# Pairing a minibinder with a thioesterase strand

An exposed β-strand is a demanding site: its backbone needs hydrogen-bond partners, while its mixed greasy and charged side chains need suitable neighbors. Here the strand belonged to the Tol-pal system-associated acyl-CoA thioesterase from Pseudomonadota, and the binder was a 91-residue miniprotein. All structures and effects were computed, not measured.

Target sequence: MAEAFHWPARVYWEDTDAGGVVYHARYLAFMERARSEWMRALGWDQGVLRDRDDQVFVVRAMDIDFRAPARLDDQLQVSVRLLECRGASFSVGQRIERDGNLLVEARVRIAAVRASDFRPRPIPAALLTELKPLLETP

Starting binder: MTEEELEKKRKEFKESLEEFVEKLEEVLGPNDVPYSLKIIFPGPDNVEGQLDIFAKNDKIELSAKIKSDSVEEIKKKFEEFIKEWKKKKNS

Backbone model:
Amino acid sequence: MAEAFHWPARVYWEDTDAGGVVYHARYLAFMERARSEWMRALGWDQGVLRDRDDQVFVVRAMDIDFRAPARLDDQLQVSVRLLECRGASFSVGQRIERDGNLLVEARVRIAAVRASDFRPRPIPAALLTELKPLLETP
Amino acid sequence: MTEEELEKKRKEFKESLEEFVEKLEEVLGPNDVPYSLKIIFPGPDNVEGQLDIFAKNDKIELSAKIKSDSVEEIKKKFEEFIKEWKKKKNS
């Protein structure tokens, strides 16, 4: 049974236009932070991976649906759910919700590459071991 | 393509994407028009970036597909798309 990871985000003025409506580009930042914390919760610090293992994860593609706006002072929940996992790439689904109501939904395809040249590199075996159980469905 | 060249193209693409989304938001956001983006980032095997835009509600439907091996060309095509859309909205 797969569970979605959740990360909170509060909307501040810096995230919004003069009327308090969140800039759509900020949702990408909220989702990126949630992915980073998801990896950290799995035991994988991305800075350490880059410096020690010469490995980074880069976004190759995103499908994003902007359905409804978030506004100043909203308390958002940003989810991350593993959708697919291959040898050198994986995809996550992400949702941004306010009080259980869907505002933004995305699918993000991520590639494992060497930090030094961006060439494909297999997902580390230890991380793959952490990721595979997340794909098991009920 | 060298690492430095790819990193520069990805940065330029990301910056252009943020600008495009801001301009699209100026048109669609105030009207609460739902929309979707499909984004393909430049990579080591392919220098092209891609941005597909689709927006639809009961009053508005627009669609654009922008693909180029030049970030400057993508920006130009997107600006042209917004300009044409504004003309239709105002007529």
């Amino acid at each position: 049974m797969a569970e979605a990871f959740h990360w909170p985000a509060r909307v501040y003025w810096e995230d919004t236009d003069a009327g308090g409506v969140v800039y759509h580009a900020r949702y990408l930042a909220f989702m990126e932070r949630a992915r980073s914390e998801w990896m950290r919760a799995l035991g994988w610090d991305q800075g350490v991976l880059r410096d020690r293992d010469d490995q980074v994860f880069v976004v190759r593609a995103m499908d994003i649906d902007f359905r409804a706006p978030a506004r100043l002072d909203d308390q958002l929940q940003v989810s991350v759910r593993l959708l697919e996992c291959r040898g050198a790439s994986f995809s996550v689904g992400q949702r941004i919700e306010r009080d259980g109501n869907l505002l933004v939904e995305a699918r993000v395809r991520i590639a494992a590459v060497r930090a030094s040249d961006f060439r494909p590199r297999p997902i580390p075996a230890a991380l793959l071991t952490e990721l595979k159980p997340l794909l098991e469905t009920p | 393509m060298t690492e430095e060249e790819l990193e520069k193209k990805r940065k330029e693409f990301k910056e252009s994407l943020e600008e495009f989304v801001e301009k699209l938001e100026e048109v669609l956001g105030p009207n609460d028009v739902p929309y979707s983006l499909k984004i393909i980032f430049p990579g080591p095997d392919n220098v092209e970036g891609q941005l597909d835009i689709f927006a639809k509600n009961d009053k508005i439907e627009l669609s654009a597909k922008i693909k180029s091996d030049s970030v400057e060309e993508i920006k130009k095509k997107f600006e042209e798309f917004i300009k044409e859309w504004k003309k239709k909205k105002n007529s």

The binder's first strand paired with target R60 through F66, and its first helix lay alongside. Each variant was made from the running best and compared with it.

## The paired strand and its loops

P44M replaced a binder loop proline that grazed target F118. With it, the predicted association deteriorated. No reliable pose emerged, and so faint a contact hardly explains why; proline's rigidity may have shaped the loop.

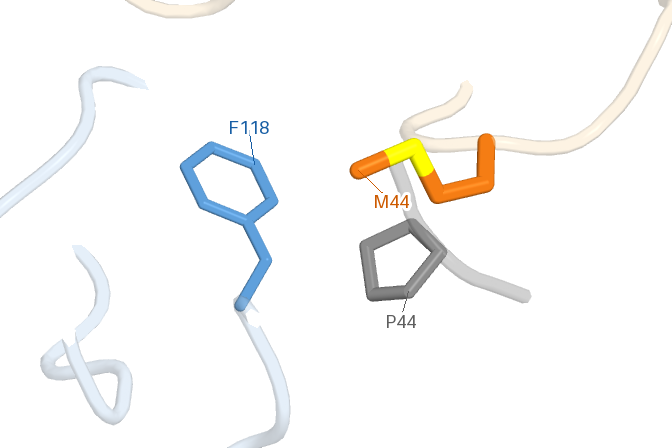
P44M near target F118, with the old side chain gray, the new one orange and target residues blue. Only one of the repeated predictions is pictured each time, with dashes for its possible hydrogen bonds; the description keeps to bonds found in a majority of the models.

Y35V removed a tyrosine that hydrogen-bonded to target H24, lay against H24 and F66, and paired with the F66 backbone. Predicted affinity decreased, and the binder could not be placed with confidence. Valine suits strands, but presumably lacked the ring and hydroxyl to engage both neighbors.

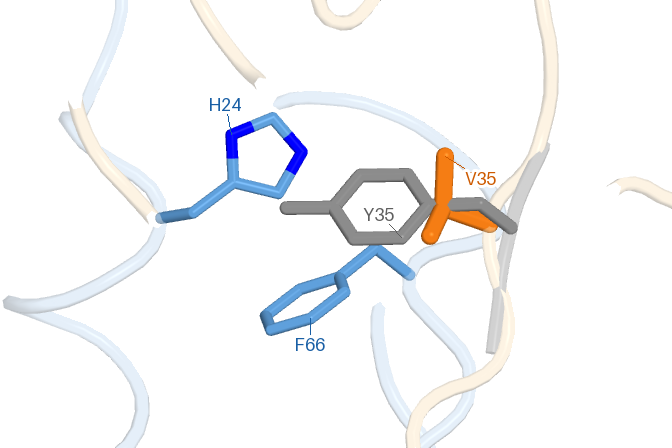
Y35V with target H24 and F66.

S36L changed a serine resting against target D65. Modelled binding worsened sharply, with no dependable pose. A bulky hydrocarbon probably made a poor neighbor for the carboxylate.

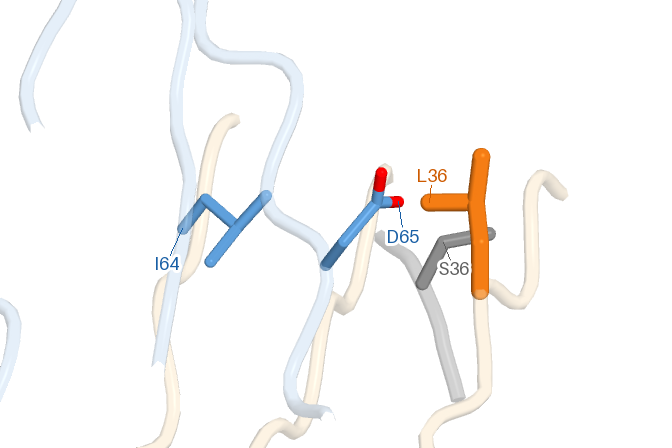
S36L overlaid on the earlier pose, with target I64 and D65.

P30K/P34M/K56R altered three binder residues, of which only P34 reached the target, brushing F66 and R67. The variant showed a predicted gain in affinity and became the running best. K30 formed a salt bridge with target D17 and leaned on target V21, M34 grazed F66, and R56 made no lasting contact. The new charge pair is a plausible contributor, but no mutation was tested alone.

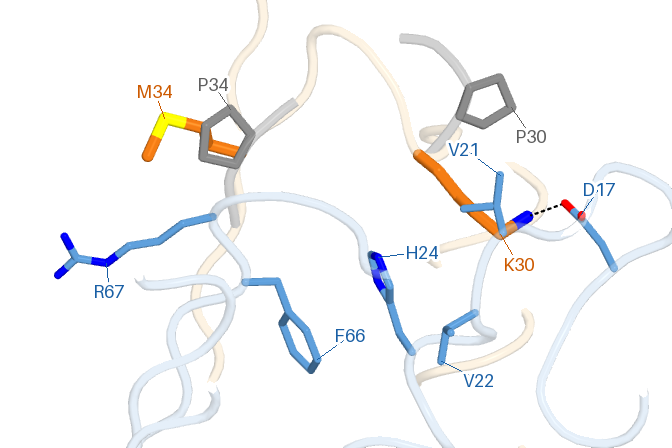
P30K and P34M with target D17, V21, F66 and R67.

## The helix and strand side by side

V21A trimmed a valine on the binder's helix that sat against target H24 and A25. The computed association deteriorated greatly, and the pose became uncertain. Alanine was probably too small to fill the space between the helices.

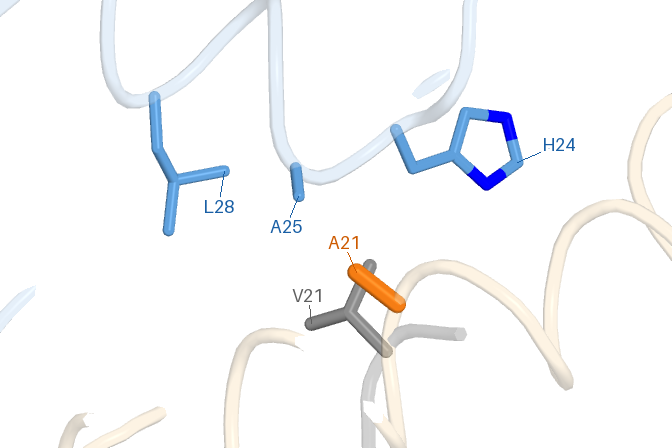
V21A with target H24, A25 and L28.

Y35D/L37Y/G43A changed the tyrosine at target H24 and F66, a leucine that paired with the target's I64 backbone and touched F66, and a glycine skimming target R60. Predicted affinity fell steeply, leaving no trustworthy pose. Losing the tyrosine could account for much of that, though the other mutations may have contributed.

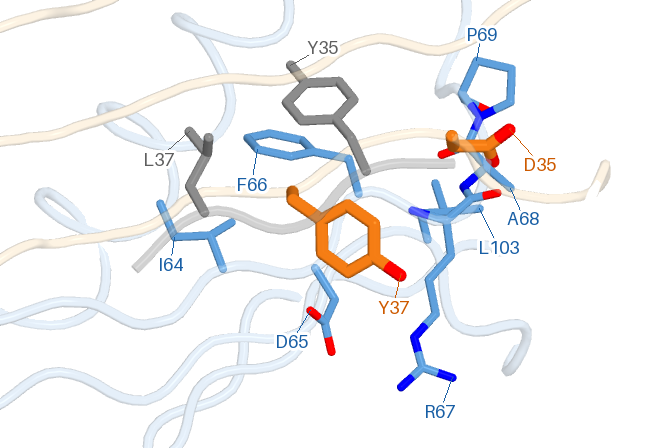
L37Y and Y35D overlaid on the earlier pose, with target I64, F66 and R67.

F41D replaced a phenylalanine that covered target V59 and R60 and hydrogen-bonded to the R60 backbone. Binding was predicted to worsen greatly, and no convincing complex formed. Despite the nearby arginine, a carboxylate was apparently a poor substitute for a large nonpolar group.

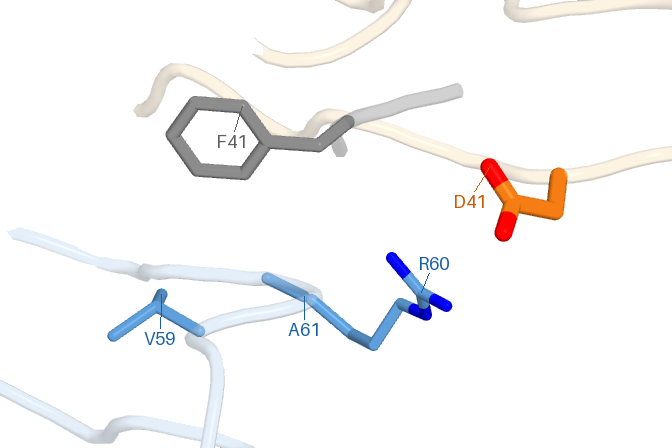
F41D overlaid on the earlier pose, with target V59, R60 and A61.

E3V/E22M/L37V removed a glutamate salt-bridged to target R119 but close to the like-charged D117, another with no persistent contact, and the leucine at target I64 and F66. The result was a predicted loss in affinity. V3 lay against target S116 and D117, M22 stayed clear, and V37 kept its backbone bond but packed against I64 instead of F66. Binder L6 gained contact with target F118 and binder D45 a salt bridge to target R60, while binder S36 lost a hydrogen bond to target D65. The lost polar interactions may have outweighed the gains, but no single mutation can be blamed.

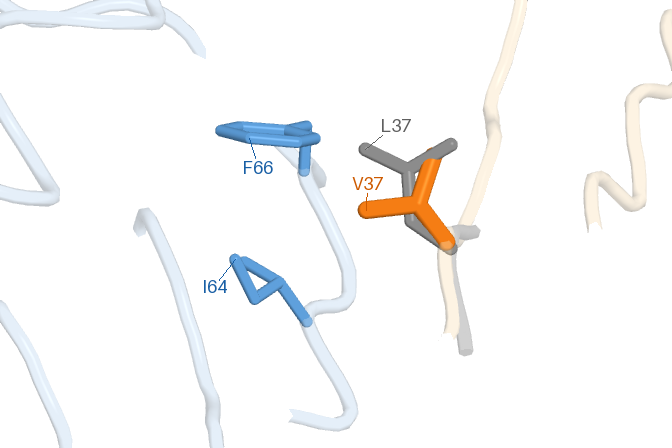
L37V with target I64 and F66.

R10F/Y35L/F41E changed an arginine lying on target V58, the tyrosine at target H24 and F66, and the phenylalanine over target V59 and R60. The modelled association deteriorated severely, without a credible pose. The changes at 35 and 41 resembled ones already costly alone, so this said little about F10.

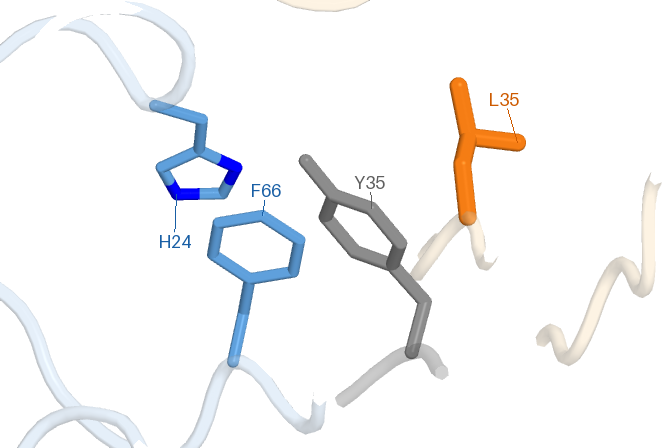
Y35L overlaid on the earlier pose, with target H24 and F66.

R10K/Y35E/I39Y altered the same arginine and tyrosine, plus an isoleucine that touched target M62 and paired with its backbone. Computed affinity decreased greatly, and placement was again unreliable. Loss of the ring at 35 was a likely cause, although a tyrosine at 39 might also have crowded the interface.

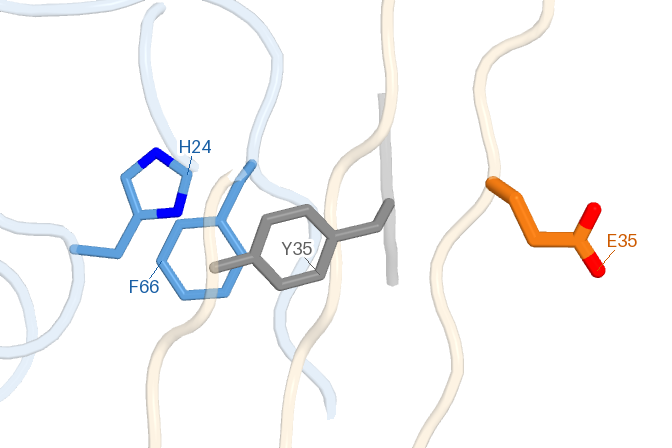
Y35E overlaid on the earlier pose, with target H24 and F66.

L37F enlarged the leucine paired with target I64 and touching F66. Predicted binding worsened markedly, with no settled pose. The space probably could not take a ring, which would also fit the earlier variant containing L37Y.

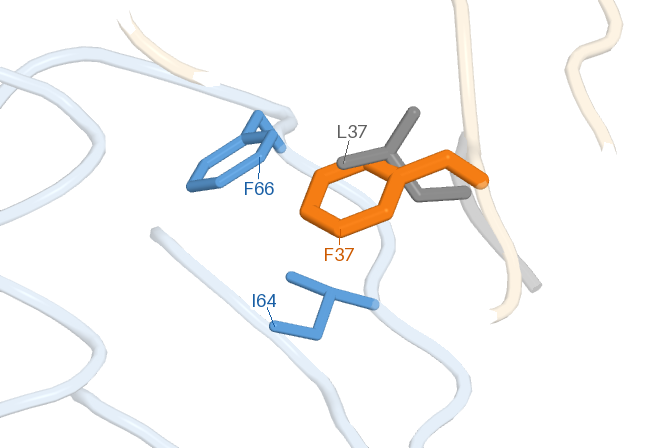
L37F with target I64 and F66.

K38S shortened a lysine lying against target D63. The prediction was essentially no change in affinity, so the running best kept its lysine. Serine hydrogen-bonded to D63, apparently trading one adequate polar neighbor for another.

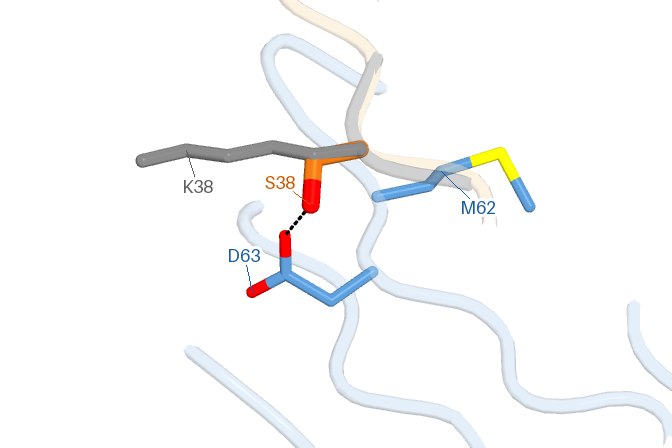
K38S with target M62 and D63.

## Opposite target V58 and M62

R10Y alone replaced the helix arginine on target V58. The predicted association improved, and the mutation was carried forward. Y10 lay against target V56 and V58, binder K9 reached target F118, and binder F13 settled on target V59 and R60. Meanwhile binder F41 lost its packing on those two residues, and binder L37 its contact with target F66. A ring probably suited the valines better than a charged group did, seating the helix more closely.

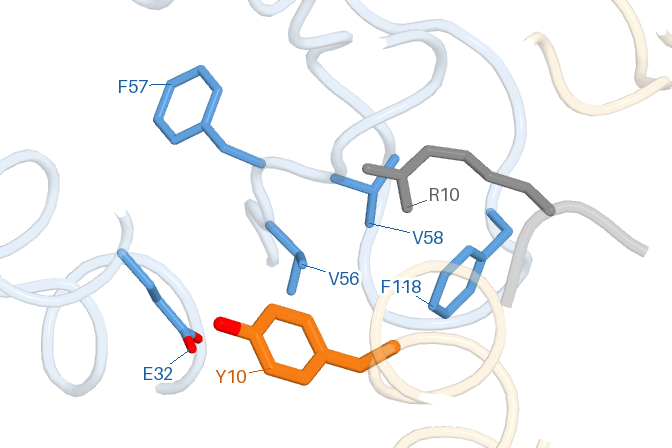
R10Y with target V56, V58 and F118, the old binder overlaid on the new pose.

I39L swapped the isoleucine touching and paired with target M62 for its isomer. Predicted affinity increased, making this the running best. L39 retained the backbone bond but no longer packed against M62, and binder M1 gained a backbone bond to target S116. Binder N31 lost a hydrogen bond to target R71, and binder D45 its salt bridges to target R60 and R109. These contacts do not readily explain the gain.

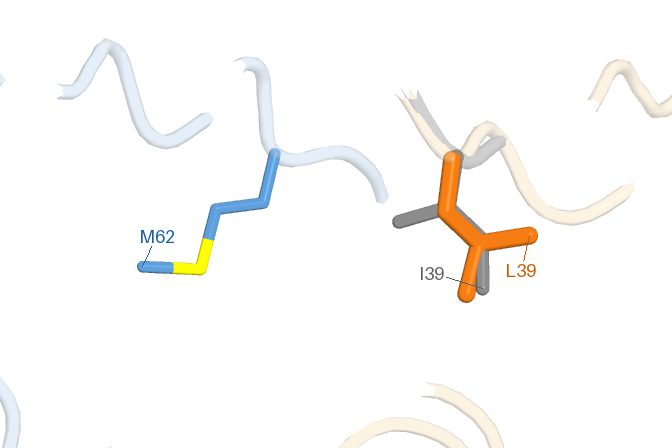
I39L with target M62.

## Along the strand and across the helices

N31F/K38Y/L39D changed an asparagine glancing off target V21 and P69, the lysine at target D63, and the leucine paired with target M62. Modelled binding worsened greatly, and no pose could be trusted. An acid beside methionine is a reasonable suspect, though either new ring could have interfered.

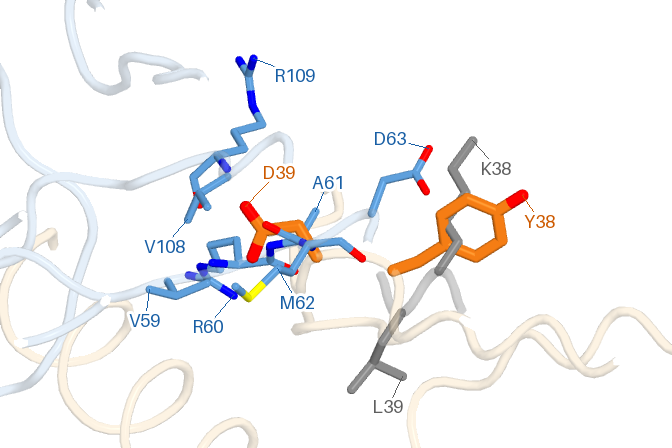
L39D and K38Y overlaid on the earlier pose, with target M62 and D63.

Y35V was tried on this running best, where the tyrosine still engaged target H24 and F66. It gave a large predicted loss in affinity, again without a reliable pose. The gains elsewhere had apparently not made the tyrosine dispensable.

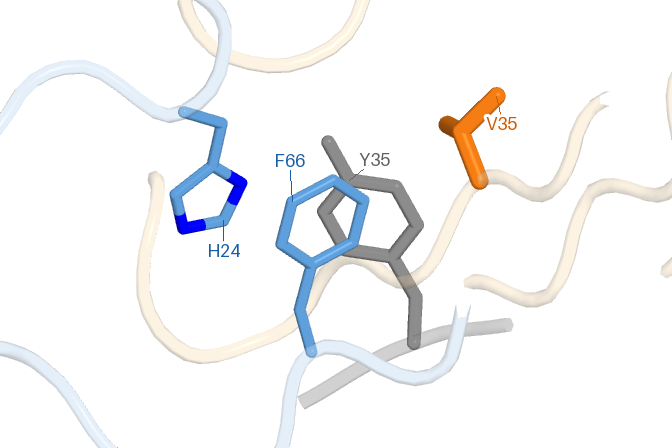
Y35V overlaid on the earlier pose, with target H24 and F66.

E25P replaced a helix glutamate that lay against target Y23 and H24 and hydrogen-bonded to the H24 backbone. The computed association deteriorated sharply. P25 made no lasting contact and the binder shifted, its M1 leaving target S116 and D117 and its L6 leaving target A115. Proline could not supply the glutamate's hydrogen bond and may also have distorted the helix.

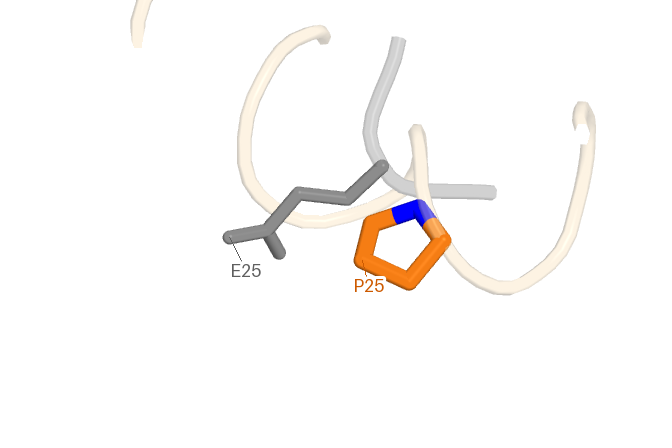
E25P, the old binder overlaid on the new pose, with no target residue close enough to draw.

K14N/L17M/N46F changed a lysine salt-bridged to target E32, a leucine nestled among target L28, M62 and I64, and an asparagine grazing target R60. Predicted affinity decreased greatly. N14 only skimmed E32, M17 lost L28, and F46 lay on R60. Binder E18 picked up target A25 and L28, and binder V21 target A25, while binder M34 left target R67. The broken salt bridge and altered packing probably outweighed the additions, though their shares are unknown.

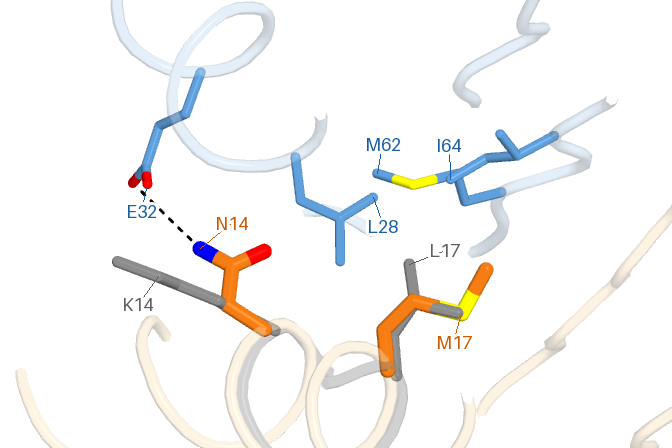
L17M and K14N with target L28, E32, M62 and I64.

## What the target wants

The best design carried P30K/P34M/K56R/R10Y/I39L. It had a confidently modelled interface and was predicted to bind far better than the start.

Final binder: MTEEELEKKYKEFKESLEEFVEKLEEVLGKNDVMYSLKLIFPGPDNVEGQLDIFARNDKIELSAKIKSDSVEEIKKKFEEFIKEWKKKKNS

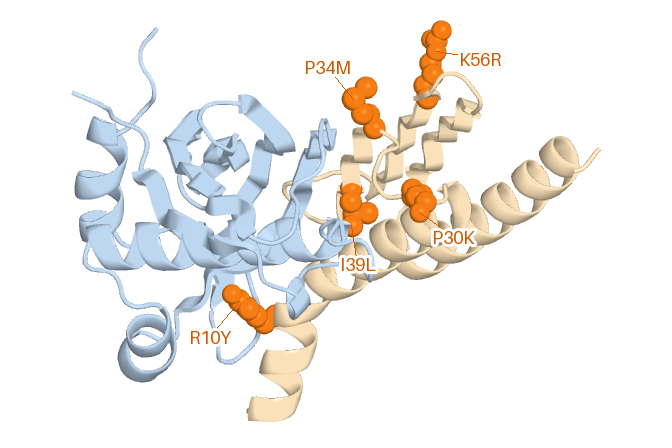
The final complex, target pale blue and binder pale orange, with side chains that differ from the start as orange spheres.

The predictions favored preserving the backbone pairing of binder positions 35, 37, 39 and 41 with target F66, I64, M62 and R60. On the binder, they favored tyrosine at 35 to meet target H24 and F66, leucine at 37 and 39, and phenylalanine at 41. Facing target D65 and D63, they favored polar side chains: serine at 36, and lysine or serine at 38.

On the binder's helix, they favored tyrosine at 10 over target V58, valine at 21 and glutamate at 25 against target H24, and, on less direct evidence, lysine at 14 for target E32 and leucine at 17 among the target's hydrophobic residues. K30, P34M and K56R were supported only as a group. The changes to avoid were a smaller side chain at 35 or 21, a ring at 37, leucine at 36, an acid at 41, proline at 25, and methionine in place of the loop proline at 44.